# Minibinder variants against a HAD family phosphatase

The starting design was a 63-residue, three-helix minibinder modelled against a HAD family phosphatase from Pseudomonadota. All structures and outcomes here came from computation, and none was measured in an assay.

Target sequence: MHPTRFAAGPPRRGSQPNATTRCQNWDIIRRYCCAHRTTPIGAHRVPPPASTPPSVVVFDLGGVLVDWNPRYLFRKLFDDAARMDWFLANICNSAFYLRLDIDGDSRAAIADMLTRHPEHAAEIAAYVERFDETIRGEIAPMVGLLERLHAGGMRLYALTNWAADTFARTRPRLPCLSLFRDIVVSGEERLVKPDPRLFQVLFARCGFTPADAVFIDDNRINAEAAEGLGMRAIHHRDPAATITALRTMGLAV

Starting design: MSHLFRNYDRLLRALFDGDIDYEEFEAFFRILFKKGLAVGLYKDDEEFDAEIRRRLEELLRRR

On binder helix 1, L15 and F16 rested on a target patch formed by A95, L98, R99 and I102. Binder F5 and Y8 met target R197 and P196, respectively, and binder D9 made a salt bridge with target R197. On helix 2, binder F29 and F33 covered a largely nonpolar surface that included target P194, P196, I221 and A225, while binder R30 paired with target E224.

Each variant was made from and compared with the template, meaning the best design up to that point.

## 1. E23K, F33T and Y42N

The predicted effect of E23K, F33T and Y42N on affinity was neutral, and the template was kept. Binder F33 had lain against target I41, P196, A225, G228 and L229, but the small, polar threonine held none of these contacts. Binder positions 23 and 42 had no steady partner before or after. The pose shifted, and binder R30 stopped packing against target I221. The contacts did not explain why these losses were tolerated.

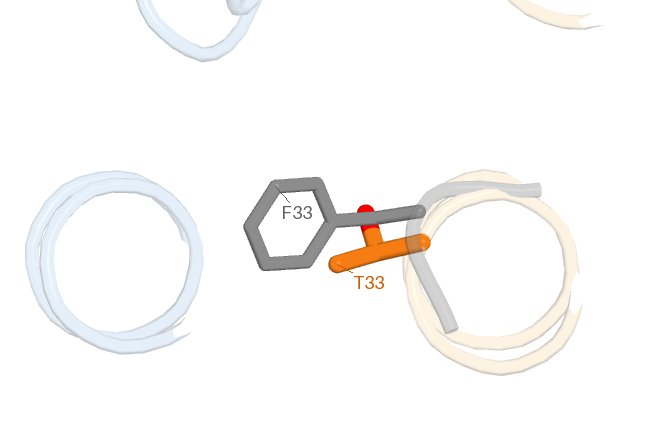
F33T with the old binder laid onto the new pose, the old side chain in gray and the new in orange; target residues, blue in close-ups, are too distant to appear here. These views use one predicted model apiece and draw its polar contacts as dashes; the text goes by what most predictions agree on, which may be fewer bonds.

## 2. F29L, R30P and F33L

The combination of F29L, R30P and F33L was computed to be strongly unfavorable for binding, and the binder could not be placed reliably. Two rings covering the surface around target P196 became smaller leucines, and the arginine that paired with target E224 was removed. Proline may also have disrupted helix 2, since it lacks a backbone amide hydrogen, but the three effects could not be separated.

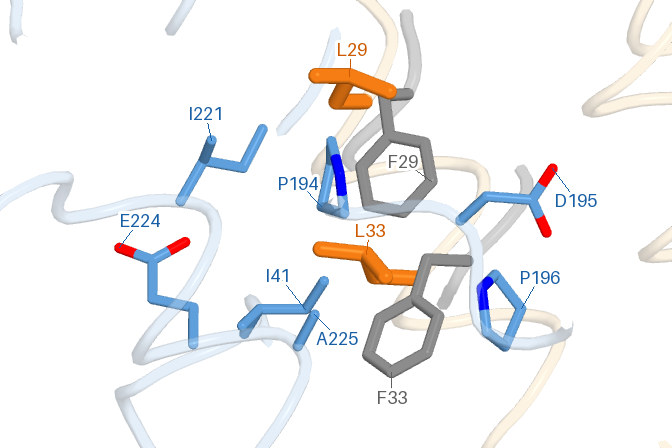
F33L and F29L laid onto the template's pose, near target I41, P194, P196, I221 and A225.

## 3. F16V

The binder bearing F16V was predicted to stick to the target less well than the template. Phenylalanine had reached target L98, R99 and I102, whereas valine touched only R99. The pose shifted and brought binder L12 against target I102, which apparently did not make up for the missing ring.

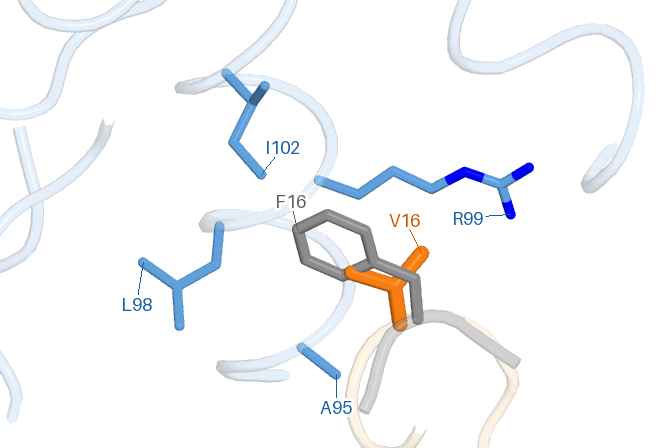
F16V beside target A95, L98, R99 and I102.

## 4. D9P

D9P had a strongly detrimental effect on predicted affinity and left the pose uncertain. Binder D9 had formed a salt bridge with target R197, despite lying near the like charge of target D195. Proline could not supply that pairing and probably distorted helix 1 as well.

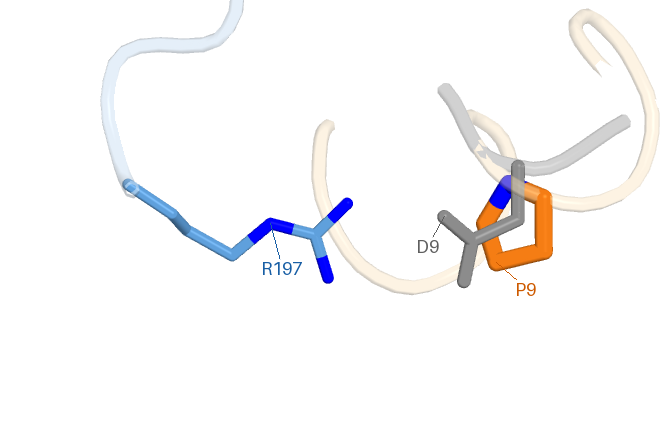
D9P laid onto the template's pose, with target R197.

## 5. N7H

N7H was predicted to be favorable for binding, and this variant became the template. Neither asparagine nor histidine at this helix 1 position touched the target steadily. The pose shifted, however, and binder F28 came to rest on target C33, so the benefit may have been indirect.

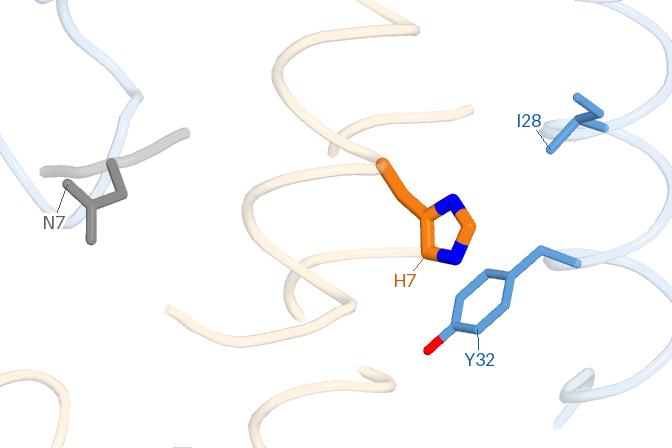
N7H with the old binder laid onto the new pose, near target I28 and Y32.

## 6. L11N, Y22F and F29I

With L11N, Y22F and F29I, the binder was expected to hold the target far more weakly than the template did. No dependable pose emerged. In the template, binder L11 had touched target W26, binder Y22 had touched target S94, and binder F29 had covered target P194, I221 and A225. The added polarity, the missing hydroxyl or the lost ring could each have contributed.

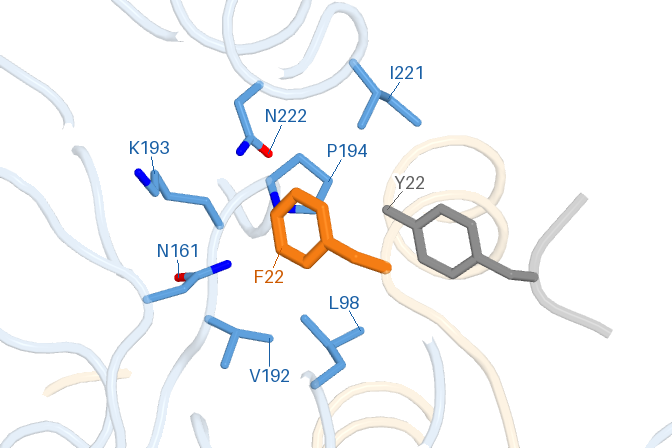
Y22F laid onto the template's pose, among target residues including L98, V192, P194 and I221.

## 7. Y8F, D19P and I31L

The modelled effect of Y8F, D19P and I31L on affinity was severely detrimental, with the binder's placement unresolved. Binder Y8 had leaned on target D195, binder D19 had formed a salt bridge with target R22, and binder I31 had grazed target C33. Proline may have constrained the loop between helices 1 and 2, though it was not tested alone.

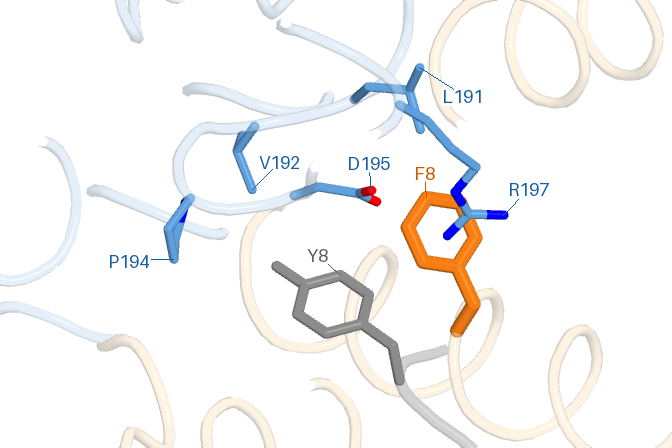
Y8F laid onto the template's pose, near target V192, P194, D195 and R197.

## 8. L11K, R13K and D17E

Together, L11K, R13K and D17E were predicted to be highly unfavorable for binding and gave no trustworthy pose. Binder R13 had lacked a steady partner and binder D17 had only brushed target R116, and both replacements kept their charge. L11K put a charge where leucine had met target W26, making it a plausible but unproven cause.

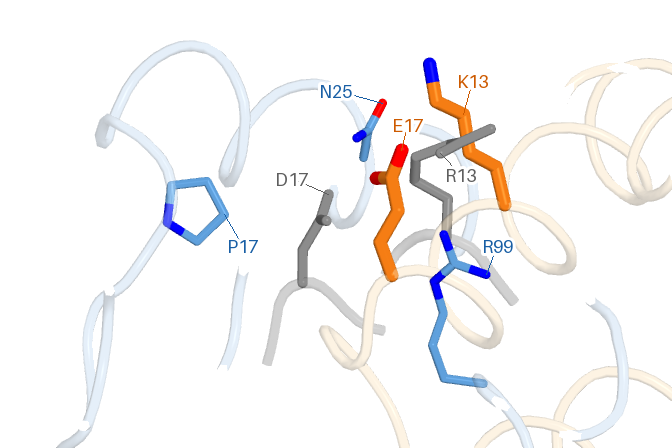
R13K and D17E laid onto the template's pose, with target P17, N25 and R99.

## 9. F28T

The F28T binder was predicted to stick far less well than the template, and its position on the target was uncertain. Binder F28 had rested on target C33. Threonine offers much less nonpolar surface and suits helices poorly, so it may have weakened both that contact and helix 2.

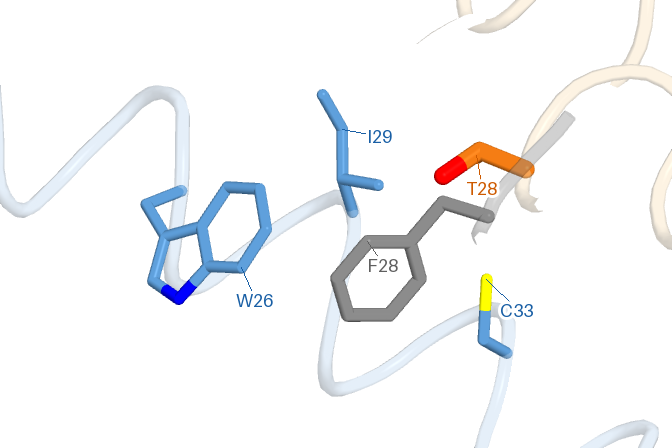
F28T laid onto the template's pose, beside target W26, I29 and C33.

## 10. I20E

The effect of I20E on computed affinity was strongly detrimental, and no reliable pose was found. Binder I20 sat in the loop after helix 1 without a steady target contact, so no lost interaction accounted for the result. A charge there may have disturbed the binder's own hydrophobic packing.

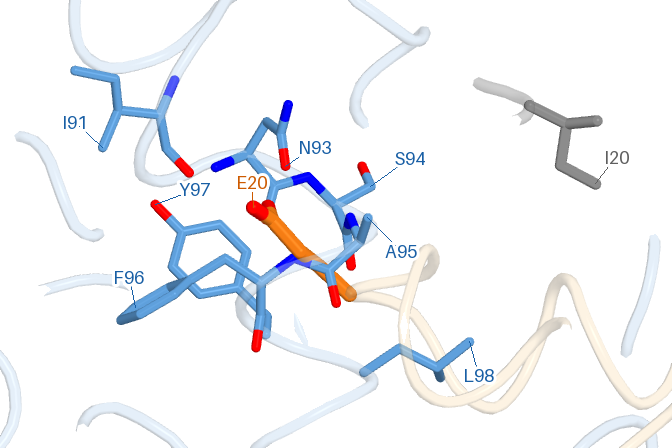
I20E laid onto the template's pose, near target residues including S94, A95 and L98.

## 11. I20A

I20A was modelled as highly unfavorable for binding. Neither side chain made steady contact with the target, yet the binder adopted a different pose. Since uncharged alanine also fared badly, the loss of isoleucine's hydrophobic bulk, perhaps needed to shape the loop, fitted both replacements better than charge alone.

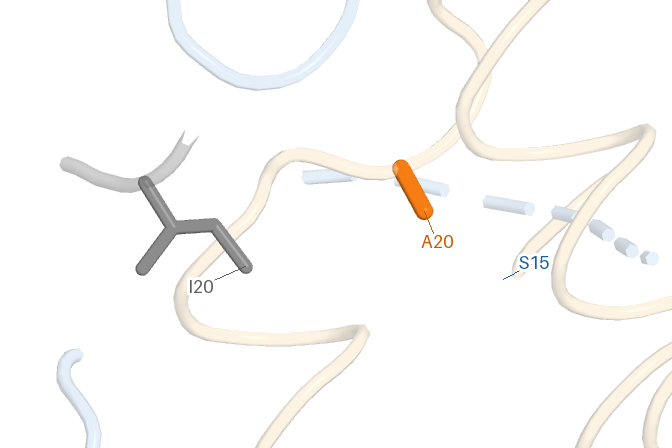
I20A with the old binder laid onto the new pose, near target S15.

## 12. E26L, F29V and I52M

The binder carrying E26L, F29V and I52M was expected to bind much more weakly than the template and could not be positioned with confidence. Binder E26 and F29 had both touched target I221, with F29 also reaching target P194 and A225. Binder I52, on helix 3, had no steady partner in the template. Valine may have been too short to replace the ring, but its effect was not isolated.

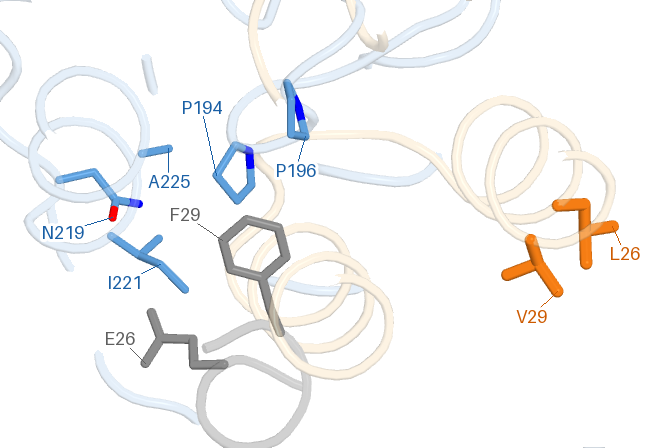
F29V and E26L laid onto the template's pose, with target P194, P196, N219, I221 and A225.

## 13. F16W, Y22N and K35I

F16W, Y22N and K35I had a large detrimental effect on predicted affinity, leaving the pose in doubt. Binder F16 had fitted against target L98, R99 and I102, and binder Y22 against target S94, while binder K35 had no lasting contact. Tryptophan may have been too bulky or asparagine too small, and an indirect effect of K35I was also possible.

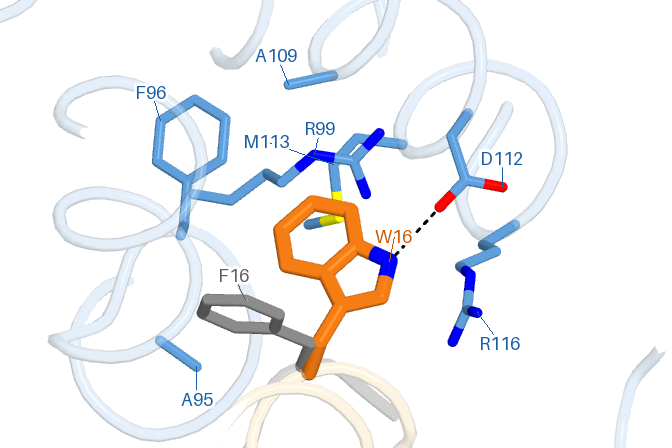
F16W among target residues including A95, F96, R99 and R116.

## 14. K35T

K35T was computed to be strongly unfavorable for binding. Neither residue touched the target consistently, but the pose shifted and binder F33 came away from target G228 and L229. The β-branched threonine may have perturbed helix 2, as isoleucine might have in variant 13. The lost contacts alone were a weak explanation, because variant 1 had tolerated their absence.

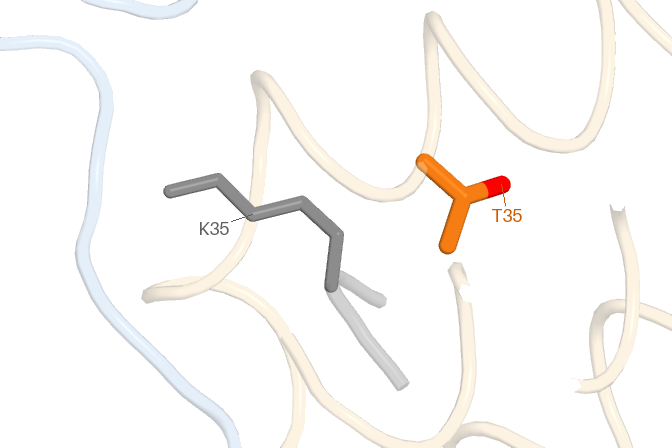
K35T with the old binder laid onto the new pose and no target residue near enough to draw.

## 15. D19Q

The binder bearing D19Q was predicted to stick about as well as the template, which was retained. Glutamine gave up the salt bridge to target R22 and found no steady replacement, and the binder took a different pose. That salt bridge therefore appeared dispensable.

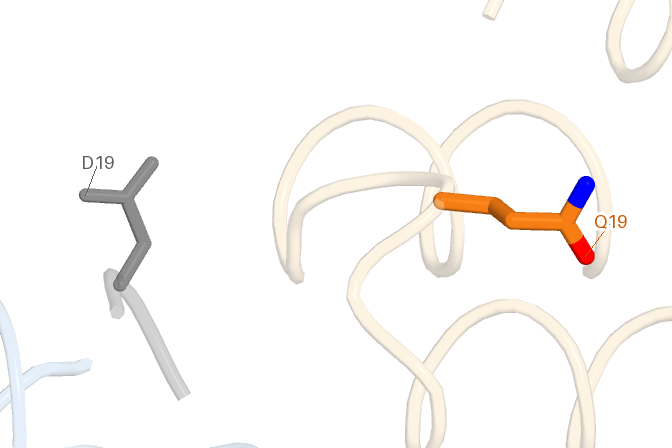
D19Q with the old binder laid onto the new pose and no target residue within drawing range.

## 16. F16L

The expected effect of F16L on affinity was severely detrimental, and no convincing pose was obtained. Leucine preserved hydrophobicity but lacked the flat ring that had spanned target L98, R99 and I102. Together with F16V, this suggested that the patch needed phenylalanine's shape as well as its nonpolar character.

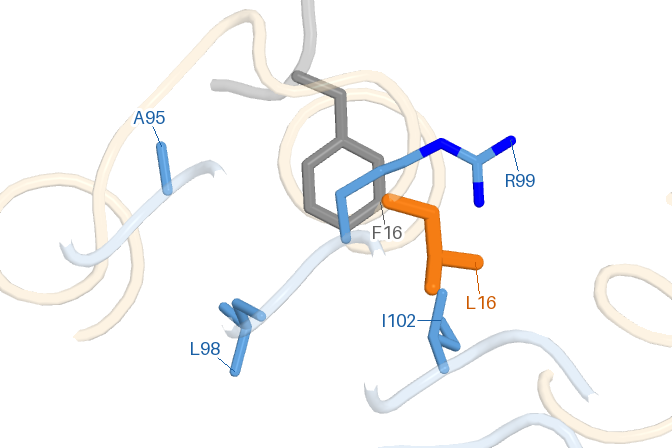
F16L laid onto the template's pose, beside target A95, L98, R99 and I102.

## 17. D19K

D19K was predicted to be highly favorable for binding and joined N7H in the template. Lysine lost the aspartate's salt bridge to target R22 and made no steady contact of its own. As the pose shifted, binder F25 and F28 stopped packing against target L98 and C33, respectively. The contacts did not explain the gain. Because D19Q had been neutral, the positive charge may have mattered, perhaps by easing repulsion in an acidic stretch of the binder.

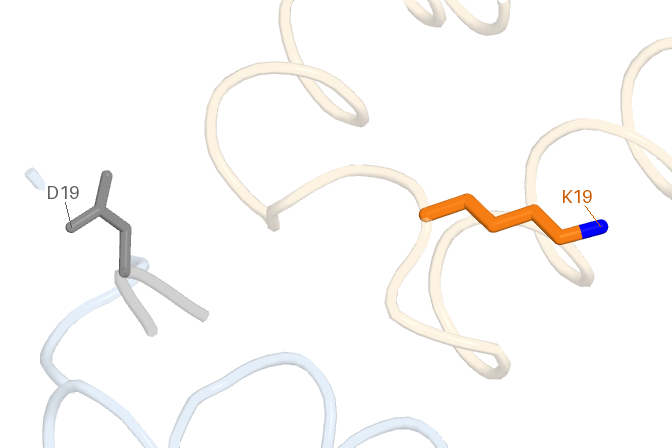
D19K with the old binder laid onto the new pose and no target residue close enough to show.

## 18. L4F, F25Y and K43E

With L4F, F25Y and K43E, the binder was predicted to stick better than the template, and all three mutations were kept. Binder L4 had lacked a steady partner, whereas the larger F4 reached target P196. Binder F25 had only skimmed target P194, while Y25 settled against target L98. Binder E43 lightly touched target C34 and R37, where lysine had made no steady contact.

The pose shifted too, bringing binder L41 onto target P196 and binder Y42 onto target I29 and C33, while binder F29 left target I221. Broader nonpolar packing may have supplied the gain, but no single mutation could be credited.

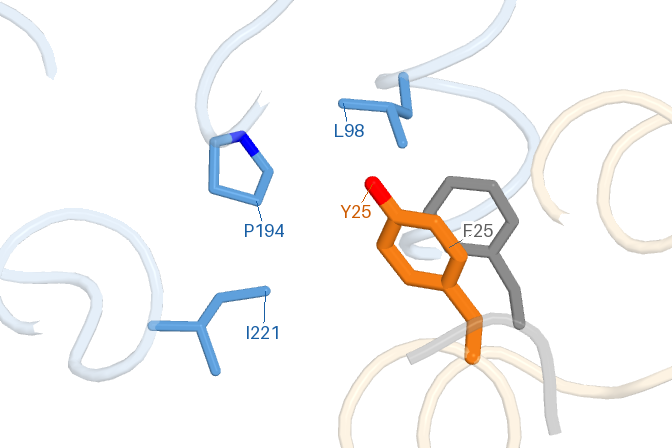
F25Y beside target L98, P194 and I221.

## The best design

Variant 18 was the best overall, with predicted binding far better than that of the starting design. It carried L4F, N7H, D19K, F25Y and K43E, and its interface was modelled with confidence.

Final sequence: MSHFFRHYDRLLRALFDGKIDYEEYEAFFRILFKKGLAVGLYEDDEEFDAEIRRRLEELLRRR

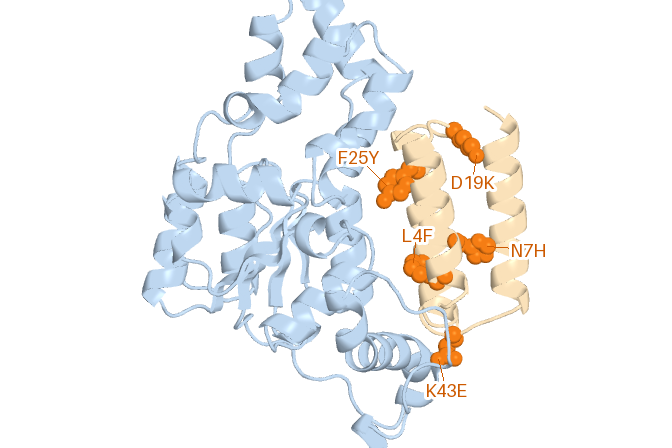
The whole final complex, with the target in pale blue, the binder in pale orange and the side chains that differ from the start as orange spheres.

## What the target wants from a binder

The predictions favored aromatic and nonpolar side chains on two target patches. At target L98, R99 and I102, the clearest preference was for phenylalanine at binder position 16, supported nearby by binder L15, Y22 and Y25. The surface around target P194, P196 and A225 was covered by binder F4, F5, F29, F33 and L41. Evidence there was less direct: every variant replacing F29 fared far worse but carried other mutations, and one lacking F33 was neutral. Binder Y42 added packing against the target helix containing W26, I29 and C33.

The best model also kept an acid at binder position 9 for target R197 and a base at binder position 30 for target E224. Away from steady contacts, the predictions favored binder H7, K19, I20 and K35, so positions off the interface were not necessarily free to change.

The predictions argued against smaller aliphatic residues at binder position 16, alanine or glutamate at 20, threonine at 28 or 35, and proline within the contacting helices.